# Reading an antibody interface on a PAS domain-containing protein

The surface this antibody Fv covers combines exposed hydrophobic side chains, charged residues on strands, and neighboring loops. It belongs to a PAS domain-containing protein from Alphaproteobacteria.

Target sequence: MSRRYHQSAAMEQVMHQIVKSFHDYWTSLKGEGDVPLFLDFNIAEVPTEAVPYLSLIQVEENPRRFKYRLAGTSIAAAYSEDISGKYLDELDMGGNQKRYLEDFNRVVDSRTTNNRQESYTLEDGTRYSFEGWLFPFVGLEGKVSRIVILAVDSYNRPTSAVPCFLSSLSK

Starting antibody: VH: QITLKESGPTLVKPTQTLTLTCTVSGFSLTDRNVHWIRQPPGKALEWLGVITLLDIKYYNAAFMSRLTITKDNSKNQVVLTMNNMDPVDTATYYCARDTEGTNFFEYWGQGTLVTVSS VL: DIQMTQSPSSLSASVGDRVTITCKASQDILDELAWYQQKPGKAPKLLIYDASTLQTGVPDRFSGSGYGTDFTFTISSLQPEDIATYFCQQTIRLPLTFGQGTKLEIK

A model of the two together, with the target as the first chain:
Amino acid sequence: MSRRYHQSAAMEQVMHQIVKSFHDYWTSLKGEGDVPLFLDFNIAEVPTEAVPYLSLIQVEENPRRFKYRLAGTSIAAAYSEDISGKYLDELDMGGNQKRYLEDFNRVVDSRTTNNRQESYTLEDGTRYSFEGWLFPFVGLEGKVSRIVILAVDSYNRPTSAVPCFLSSLSK
Amino acid sequence: QITLKESGPTLVKPTQTLTLTCTVSGFSLTDRNVHWIRQPPGKALEWLGVITLLDIKYYNAAFMSRLTITKDNSKNQVVLTMNNMDPVDTATYYCARDTEGTNFFEYWGQGTLVTVSS
Amino acid sequence: DIQMTQSPSSLSASVGDRVTITCKASQDILDELAWYQQKPGKAPKLLIYDASTLQTGVPDRFSGSGYGTDFTFTISSLQPEDIATYFCQQTIRLPLTFGQGTKLEIK
């Protein structure tokens, strides 16, 4: 596959089916509240196809830091190492650390999901999509204490493994 | 520095109400959750409930009908009330502080043995 | 409720031995597991949280591992002061639940 591509402004991004399934799950846990309790999150109820693309972030305060508790196998393969137990500020992000921190802080402060969707039309007419989503969860005290990251790409085209959750957040 | 201490009666008769007070020092009850946990002699720990920094309460369903947890932030006190005590409720009762809503406990009180007998 | 089951219930070992205790959760708890040491008449002492993270001030001969339902606690070289009961706790769901404990003795 050629690395050449162009972004079409006329094409709307389409939510990946894995993301839609997890978004529906998150919404079902939320119920009438604004943010679901992490106590209600059950990995056995997550769509099985989403699990490899899922990362779990712990939010710490005073000082605020973000710790990777779980990285899906596709994400770990993209980094060539297990990032579980590492803080966002300890990862090699090039110049993108500030941007990632801003996105995570926005999710904590706004108590809402955050997403980045990008769609590219390749020269052969094939659409290629990235979707990166952040889903907040609250602890018993009512503060956002966990963030689930779900980052996926299209299955229909061979692509290099990209650390989607970090790369997607950098855009 | 950071301490928790349980106080209250050590002997209670069946059907009576137990009231225990956890007095904390070195932190504010507006900053941390406090849990009550008990240990019957020779048995596993049993989680009873938690009161959060925002006064939200969660109870173990097994005890929920007879258990109340309250606090007074200005007095640094968390109070456990458990109605209709029975000899099977004989246990050491602990208060413990979790770390930033993590549900594991770095700081525990010394515990107080409460015996329920006629 | 999530049931936590430990093996073995008791264990005897010599100073310098490697000791291994296991904890099994009745459902997937990710890495949400803590290990405690409890000596007679004392409150529990936190050793490990998040399955593998050593609490500050705890000697590095203690370690933990595992994910999902199966967890292992290890003392790499047993010391005389390690005589105690050890137990696990899941931290992911209310009610919080604890293993029944493993009594460790020195021979």
């Amino acid at each position: 596959m050629s690395r050449r591509y162009h972004q079409s402004a006329a094409m709307e991004q389409v939510m990946h089916q894995i993301v839609k399934s997890f978004h529906d799950y998150w919404t079902s846990l939320k119920g009438e509240g604004d943010v679901p309790l992490f106590l209600d999150f059950n990995i056995a109820e997550v769509p099985t196809e989403a699990v490899p693309y899922l990362s779990l972030i712990q939010v710490e305060e005073n000082p605020r830091r973000f710790k990777y508790r779980l990285a899906g196998t596709s994400i770990a393969a993209a980094y060539s190492e297990d990032i579980s137990g590492k803080y966002l500020d300890e990862l090699d992000m090039g110049g993108n650390q500030k941007r990632y921190l801003e996105d995570f802080n926005r999710v904590v402060d706004s108590r809402t999901t955050n997403n980045r969707q990008e769609s590219y039309t390749l020269e052969d007419g094939t659409r290629y999509s990235f979707e990166g989503w952040l889903f907040p969860f609250v602890g018993l005290e009512g503060k956002v204490s966990r963030i689930v990251i779900l980052a996926v790409d299209s299955y229909n085209r061979p692509t290099s493994a990209v650390p989607c959750f970090l790369s997607s957040l950098s855009k | 520095q950071i301490t928790l201490k349980e106080s209250g009666p050590t002997l209670v008769k069946p059907t009576q109400t137990l009231t225990l007070t956890c007095t904390v020092s070195g932190f504010s009850l507006t900053d941390r959750n406090v849990h009550w946990i008990r240990q019957p002699p020779g048995k596993a720990l049993e989680w009873l409930g938690v009161i959060t920094l925002l006064d939200i309460k969660y109870y173990n369903a097994a005890f929920m009908s007879r258990l109340t947890i309250t606090k007074d932030n200005s007095k640094n006190q968390v109070v456990l009330t458990m109605n209709n005590m029975d000899p099977v409720d004989t246990a050491t009762y602990y208060c413990a502080r979790d770390t930033e809503g993590t549900n594991f406990f770095e700081y525990w009180g010394q515990g107080t043995l409460v015996t329920v007998s006629s | 409720d999530i049931q936590m089951t430990q093996s073995p219930s008791s264990l005897s070992a010599s100073v310098g031995d490697r000791v291994t205790i296991t904890c099994k959760a009745s459902q997937d708890i990710l890495d949400e597991l803590a290990w405690y040491q409890q000596k007679p008449g004392k409150a529990p002492k936190l050793l490990i949280y998040d399955a593998s993270t050593l609490q500050t001030g705890v000697p590095d001969r203690f370690s933990g591992s595992g994910y999902g339902t199966d967890f292992t606690f290890t003392i790499s070289s047993l010391q005389p002061e390690d005589i105690a009961t050890y137990f696990c706790q899941q931290t992911i769901r209310l009610p919080l639940t604890f293993g029944q404990g493993t009594k460790l003795e020195i021979k």

All structures and outcomes here are computed predictions, untested by experiment. Antibody residues are marked VH or VL and numbered sequentially along each chain. Each design is compared with the parent sequence, the best one up to that point.

## VH Thr52Lys

VH Thr52, in CDR-H2, rests against target Leu140 and Glu141. What happens with lysine here?

Prediction: The modelled interface deteriorates sharply, and the parent sequence stays. No reliable binding arrangement emerges. Although lysine could pair with glutamate, it is probably too long for this close contact.

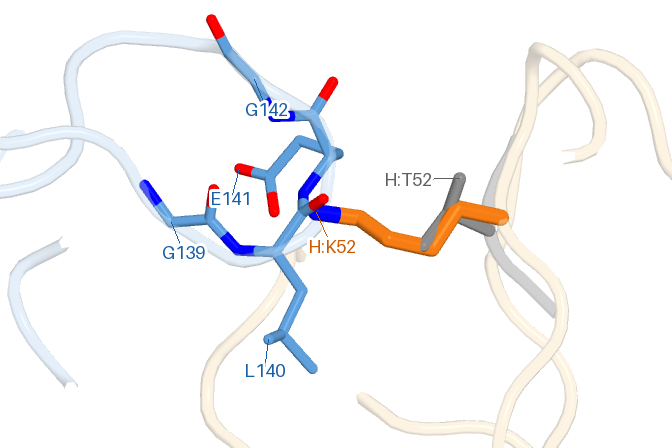
VH Thr52Lys overlaid on the parent pose near target Leu140 and Glu141, with the old side chain gray, the new one orange and target residues blue. Only one of the repeated predictions is pictured each time, with dashes for its possible hydrogen bonds; the description keeps to bonds found in a majority of the models.

## VL Leu30Lys

VL Leu30, in CDR-L1, lies against target Ile43. How does lysine fare in its place?

Prediction: The change is expected to reduce affinity greatly and is dropped. The antibody cannot be placed with confidence, plausibly because a charge now intrudes on a hydrophobic contact.

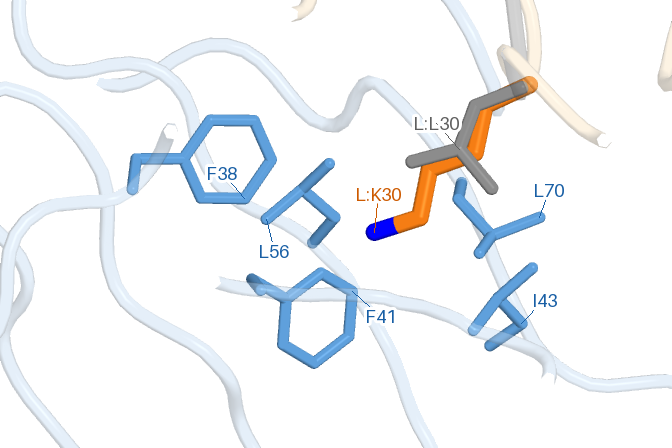
VL Leu30Lys overlaid on the parent pose, with target Phe38, Phe41, Ile43, Leu56 and Leu70.

## VL Glu32Tyr

VL Glu32, in CDR-L1, forms salt bridges with target Arg69 and Arg146. What does tyrosine do here?

Prediction: Predicted affinity decreases, so glutamate stays. The binding geometry becomes uncertain, but a neutral ring presumably compensates the arginines less well than a carboxylate.

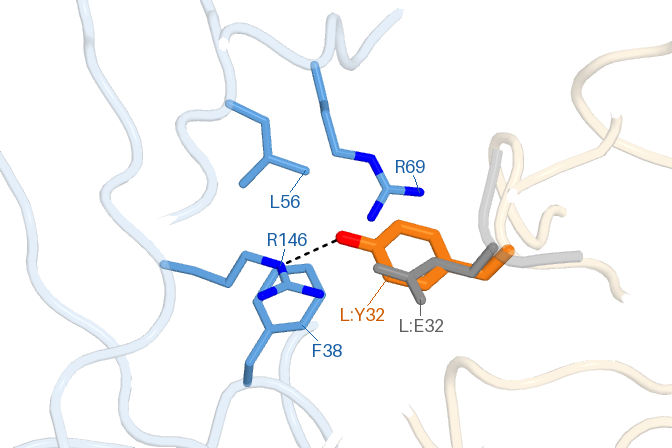
VL Glu32Tyr with target Phe38, Leu56, Arg69 and Arg146.

## VL Asp50Asn

VL Asp50, in CDR-L2, makes salt bridges with target Lys67 and Arg69 and leans on the latter. What if its acid becomes an amide?

Prediction: Predicted affinity is essentially unchanged, and the parent sequence is retained. Asparagine still touches target Arg69 and hydrogen-bonds to it, which may offset the lost salt bridges.

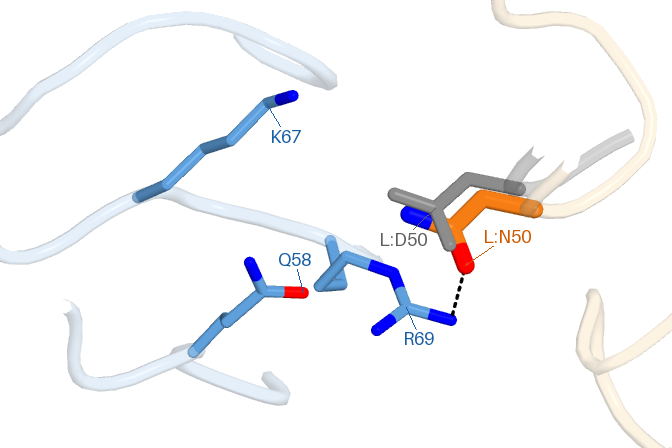
VL Asp50Asn with target Gln58, Lys67 and Arg69.

## VL Asp31Gly

VL Asp31, in CDR-L1, also pairs with target Arg69. What follows from removing its side chain?

Prediction: Glycine is predicted to diminish binding and is not kept. A backbone hydrogen bond to target Arg69 replaces the salt bridge. The lost charge, or a looser loop, may explain the cost.

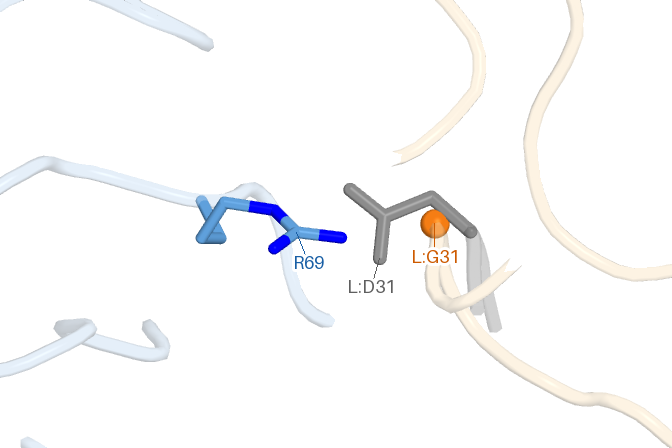
VL Asp31Gly beside target Arg69.

## VH Thr102Glu

VH Thr102, in CDR-H3, has no persistent contact with the target. How does glutamate compare?

Prediction: The modelled interface improves, and this design becomes the parent sequence. Glutamate hydrogen-bonds to target Gln58 and forms a salt bridge with target Arg146. Its length and charge likely let it engage a basic patch that threonine leaves unused.

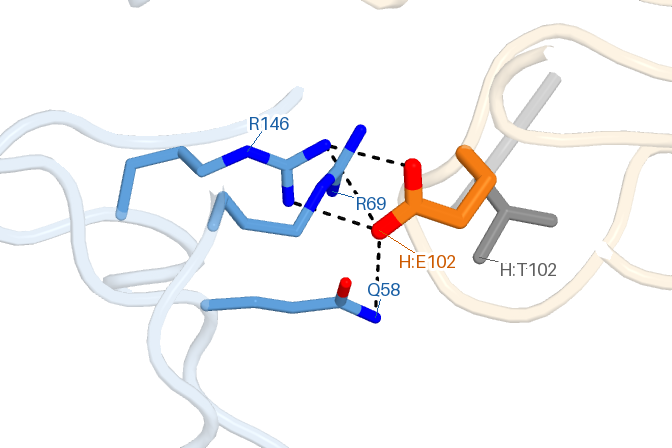
VH Thr102Glu with target Gln58, Arg69 and Arg146.

## VH Leu53Val

VH Leu53, in CDR-H2, touches target Glu141. What comes of the shorter valine?

Prediction: Valine is expected to enhance affinity and is carried forward. It keeps the contact, while VH Glu100 now meets target Glu141 despite their like charges, and the VH Gly101 backbone hydrogen-bonds to that same residue. VH Tyr58 loses contact with target Leu37. The smaller side chain may let CDR-H3 settle closer.

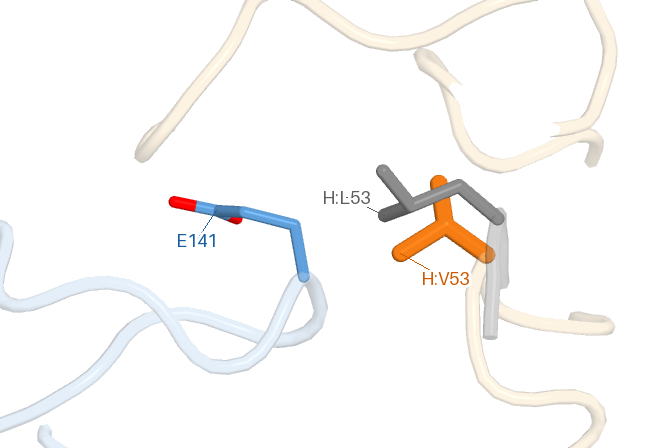
VH Leu53Val beside target Glu141.

## VL Ile29Val

VL Ile29, in CDR-L1, makes no lasting target contact. Does trimming it to valine matter?

Prediction: Modelled binding stays about the same, as valine makes no lasting contact either. Isoleucine remains in the parent sequence. This position probably supports the loop, a job either residue can do.

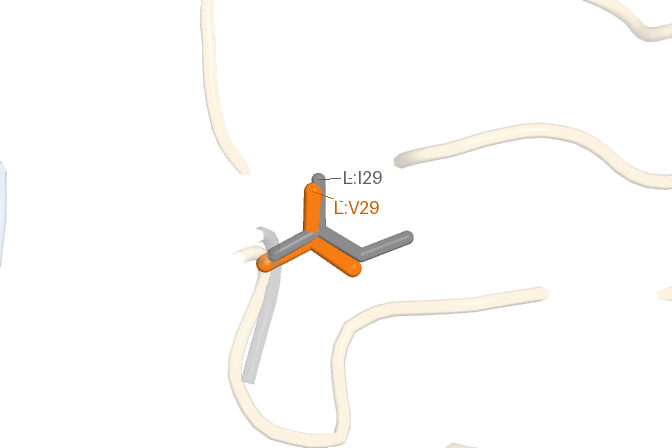
VL Ile29Val, with no target residue near enough to show.

## VH Val50Arg

VH Val50, in CDR-H2, only grazes target Leu140. What does the longer, charged arginine bring?

Prediction: Arginine is predicted to destabilize the complex severely and is set aside. No dependable placement is found, suggesting that its bulk and charge fit poorly beside the target leucine.

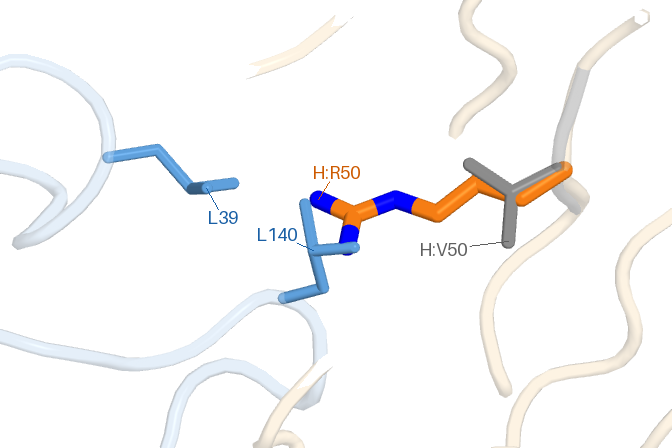
VH Val50Arg overlaid on the parent pose near target Leu39 and Leu140.

## VH Val50Ala

And if VH Val50, with its light touch on target Leu140, shrinks to alanine?

Prediction: Predicted affinity decreases steeply, so valine stays. Alanine has no steady contact, and VH Glu100 loses both its contact with target Glu141 and its salt bridge to target Lys143. Taken with arginine, this suggests that valine's size helps position the surrounding loops.

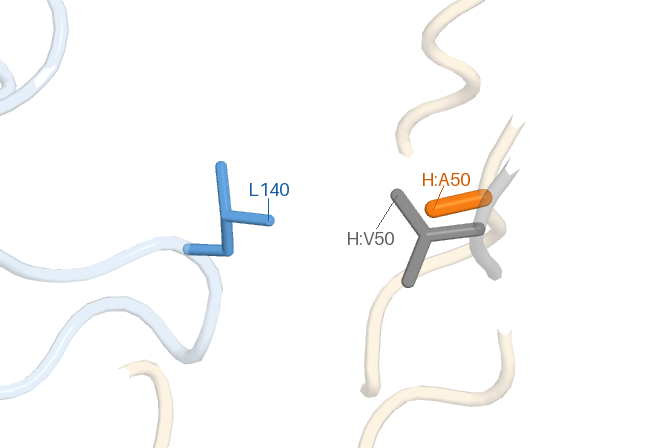
VH Val50Ala beside target Leu140.

## VL Glu32Asp

VL Glu32 bridges target Arg69 and Arg146. What happens with the same charge on a shorter side chain?

Prediction: The modelled interface deteriorates greatly, and the change is discarded. Aspartate pairs with target Arg69 but not Arg146, and VH Glu100 loses contact with target Glu141. Given the tyrosine result, this position appears to need both charge and reach.

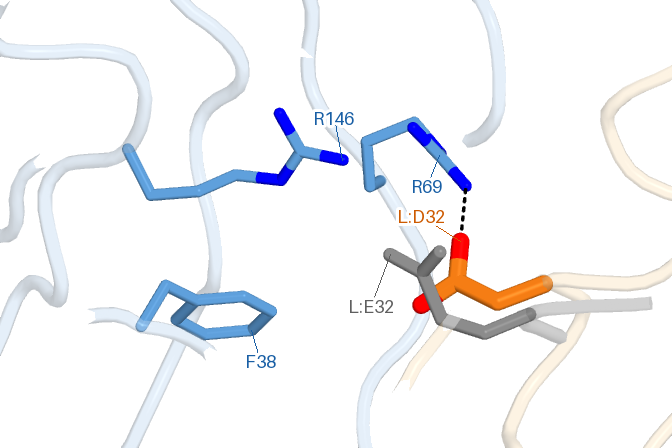
VL Glu32Asp with target Phe38, Arg69 and Arg146.

## VH Glu100Arg

VH Glu100, in CDR-H3, sits against the like-charged target Glu141 and forms a salt bridge with target Lys143. What does reversing its charge do?

Prediction: The reversal is predicted to diminish binding strongly and is not adopted. Arginine merely brushes target Glu141, the antibody shifts, and VH Glu102 loses its hydrogen bond to target Gln58. The lysine pairing apparently outweighs any repulsion between the acids.

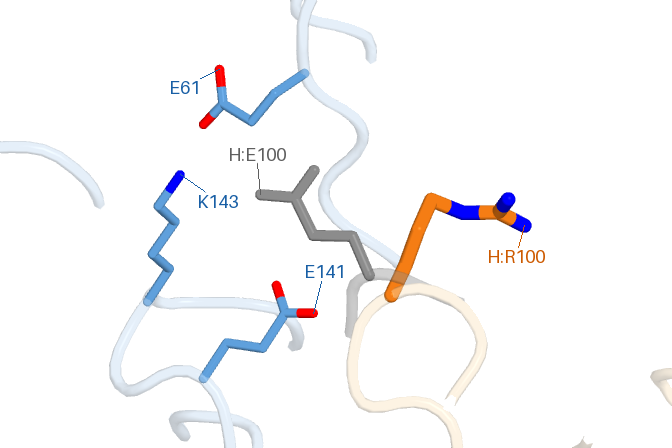
VH Glu100Arg with target Glu61, Glu141 and Lys143.

## VL Arg93Val

VL Arg93, in CDR-L3, hydrogen-bonds to the backbone of target Leu39 and Phe41 and lies along Asn42. How does valine perform here?

Prediction: Expected affinity decreases sharply, and arginine is retained. The complex has no trustworthy geometry, probably because valine's short, nonpolar side chain cannot supply those hydrogen bonds.

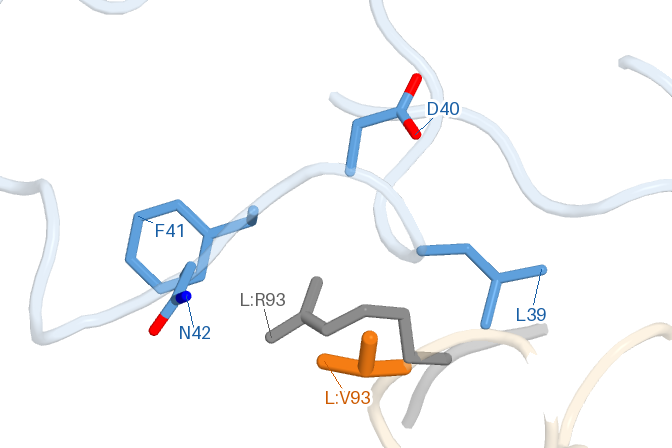
VL Arg93Val with target Leu39, Asp40, Phe41 and Asn42.

## VH Asn103Thr

VH Asn103, in CDR-H3, makes only glancing contact with target Leu39 and Leu140. What is the effect of threonine?

Prediction: Threonine is predicted to boost binding and joins the parent sequence. It nestles against target Leu39, although VH Glu102 loses its hydrogen bond to target Gln58. Its methyl group plausibly suits the leucine better than an amide does.

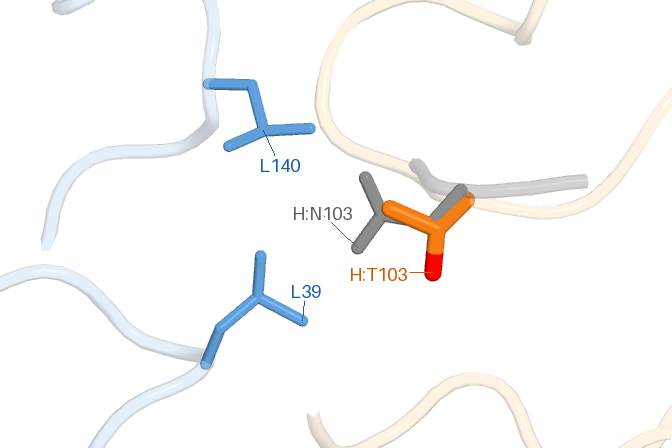
VH Asn103Thr with target Leu39 and Leu140.

## VH Leu53Val/Thr102Glu/Asn103Thr

The best design overall carries these three changes. Its modelled interface improves greatly over the start and is predicted with confidence.

Final antibody: VH: QITLKESGPTLVKPTQTLTLTCTVSGFSLTDRNVHWIRQPPGKALEWLGVITVLDIKYYNAAFMSRLTITKDNSKNQVVLTMNNMDPVDTATYYCARDTEGETFFEYWGQGTLVTVSS VL: DIQMTQSPSSLSASVGDRVTITCKASQDILDELAWYQQKPGKAPKLLIYDASTLQTGVPDRFSGSGYGTDFTFTISSLQPEDIATYFCQQTIRLPLTFGQGTKLEIK

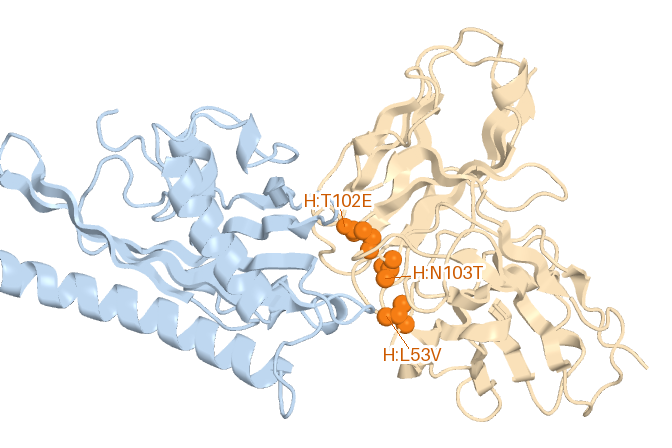
The whole final complex, with the target pale blue, the antibody pale orange and VH Leu53Val/Thr102Glu/Asn103Thr as orange spheres.

What, then, does this target want? The predictions favor acids facing target Arg69 and Arg146: aspartate at VL 31 and the longer glutamate at VL 32 and VH 102, while VL 50 tolerates an amide. They also favor VH Glu100 opposite target Lys143, and VL Arg93 to hydrogen-bond with the target backbone at Phe41.

Around target Leu39, Leu140 and Glu141, they favor compact side chains: VH Val50, Thr52, Val53 and Thr103. Target Ile43 suits the hydrophobic VL Leu30. They argue against long, positive side chains at VH 50, 52 and 100 or VL 30, and against shortening VH Val50 or VL Asp31, Glu32 and Arg93.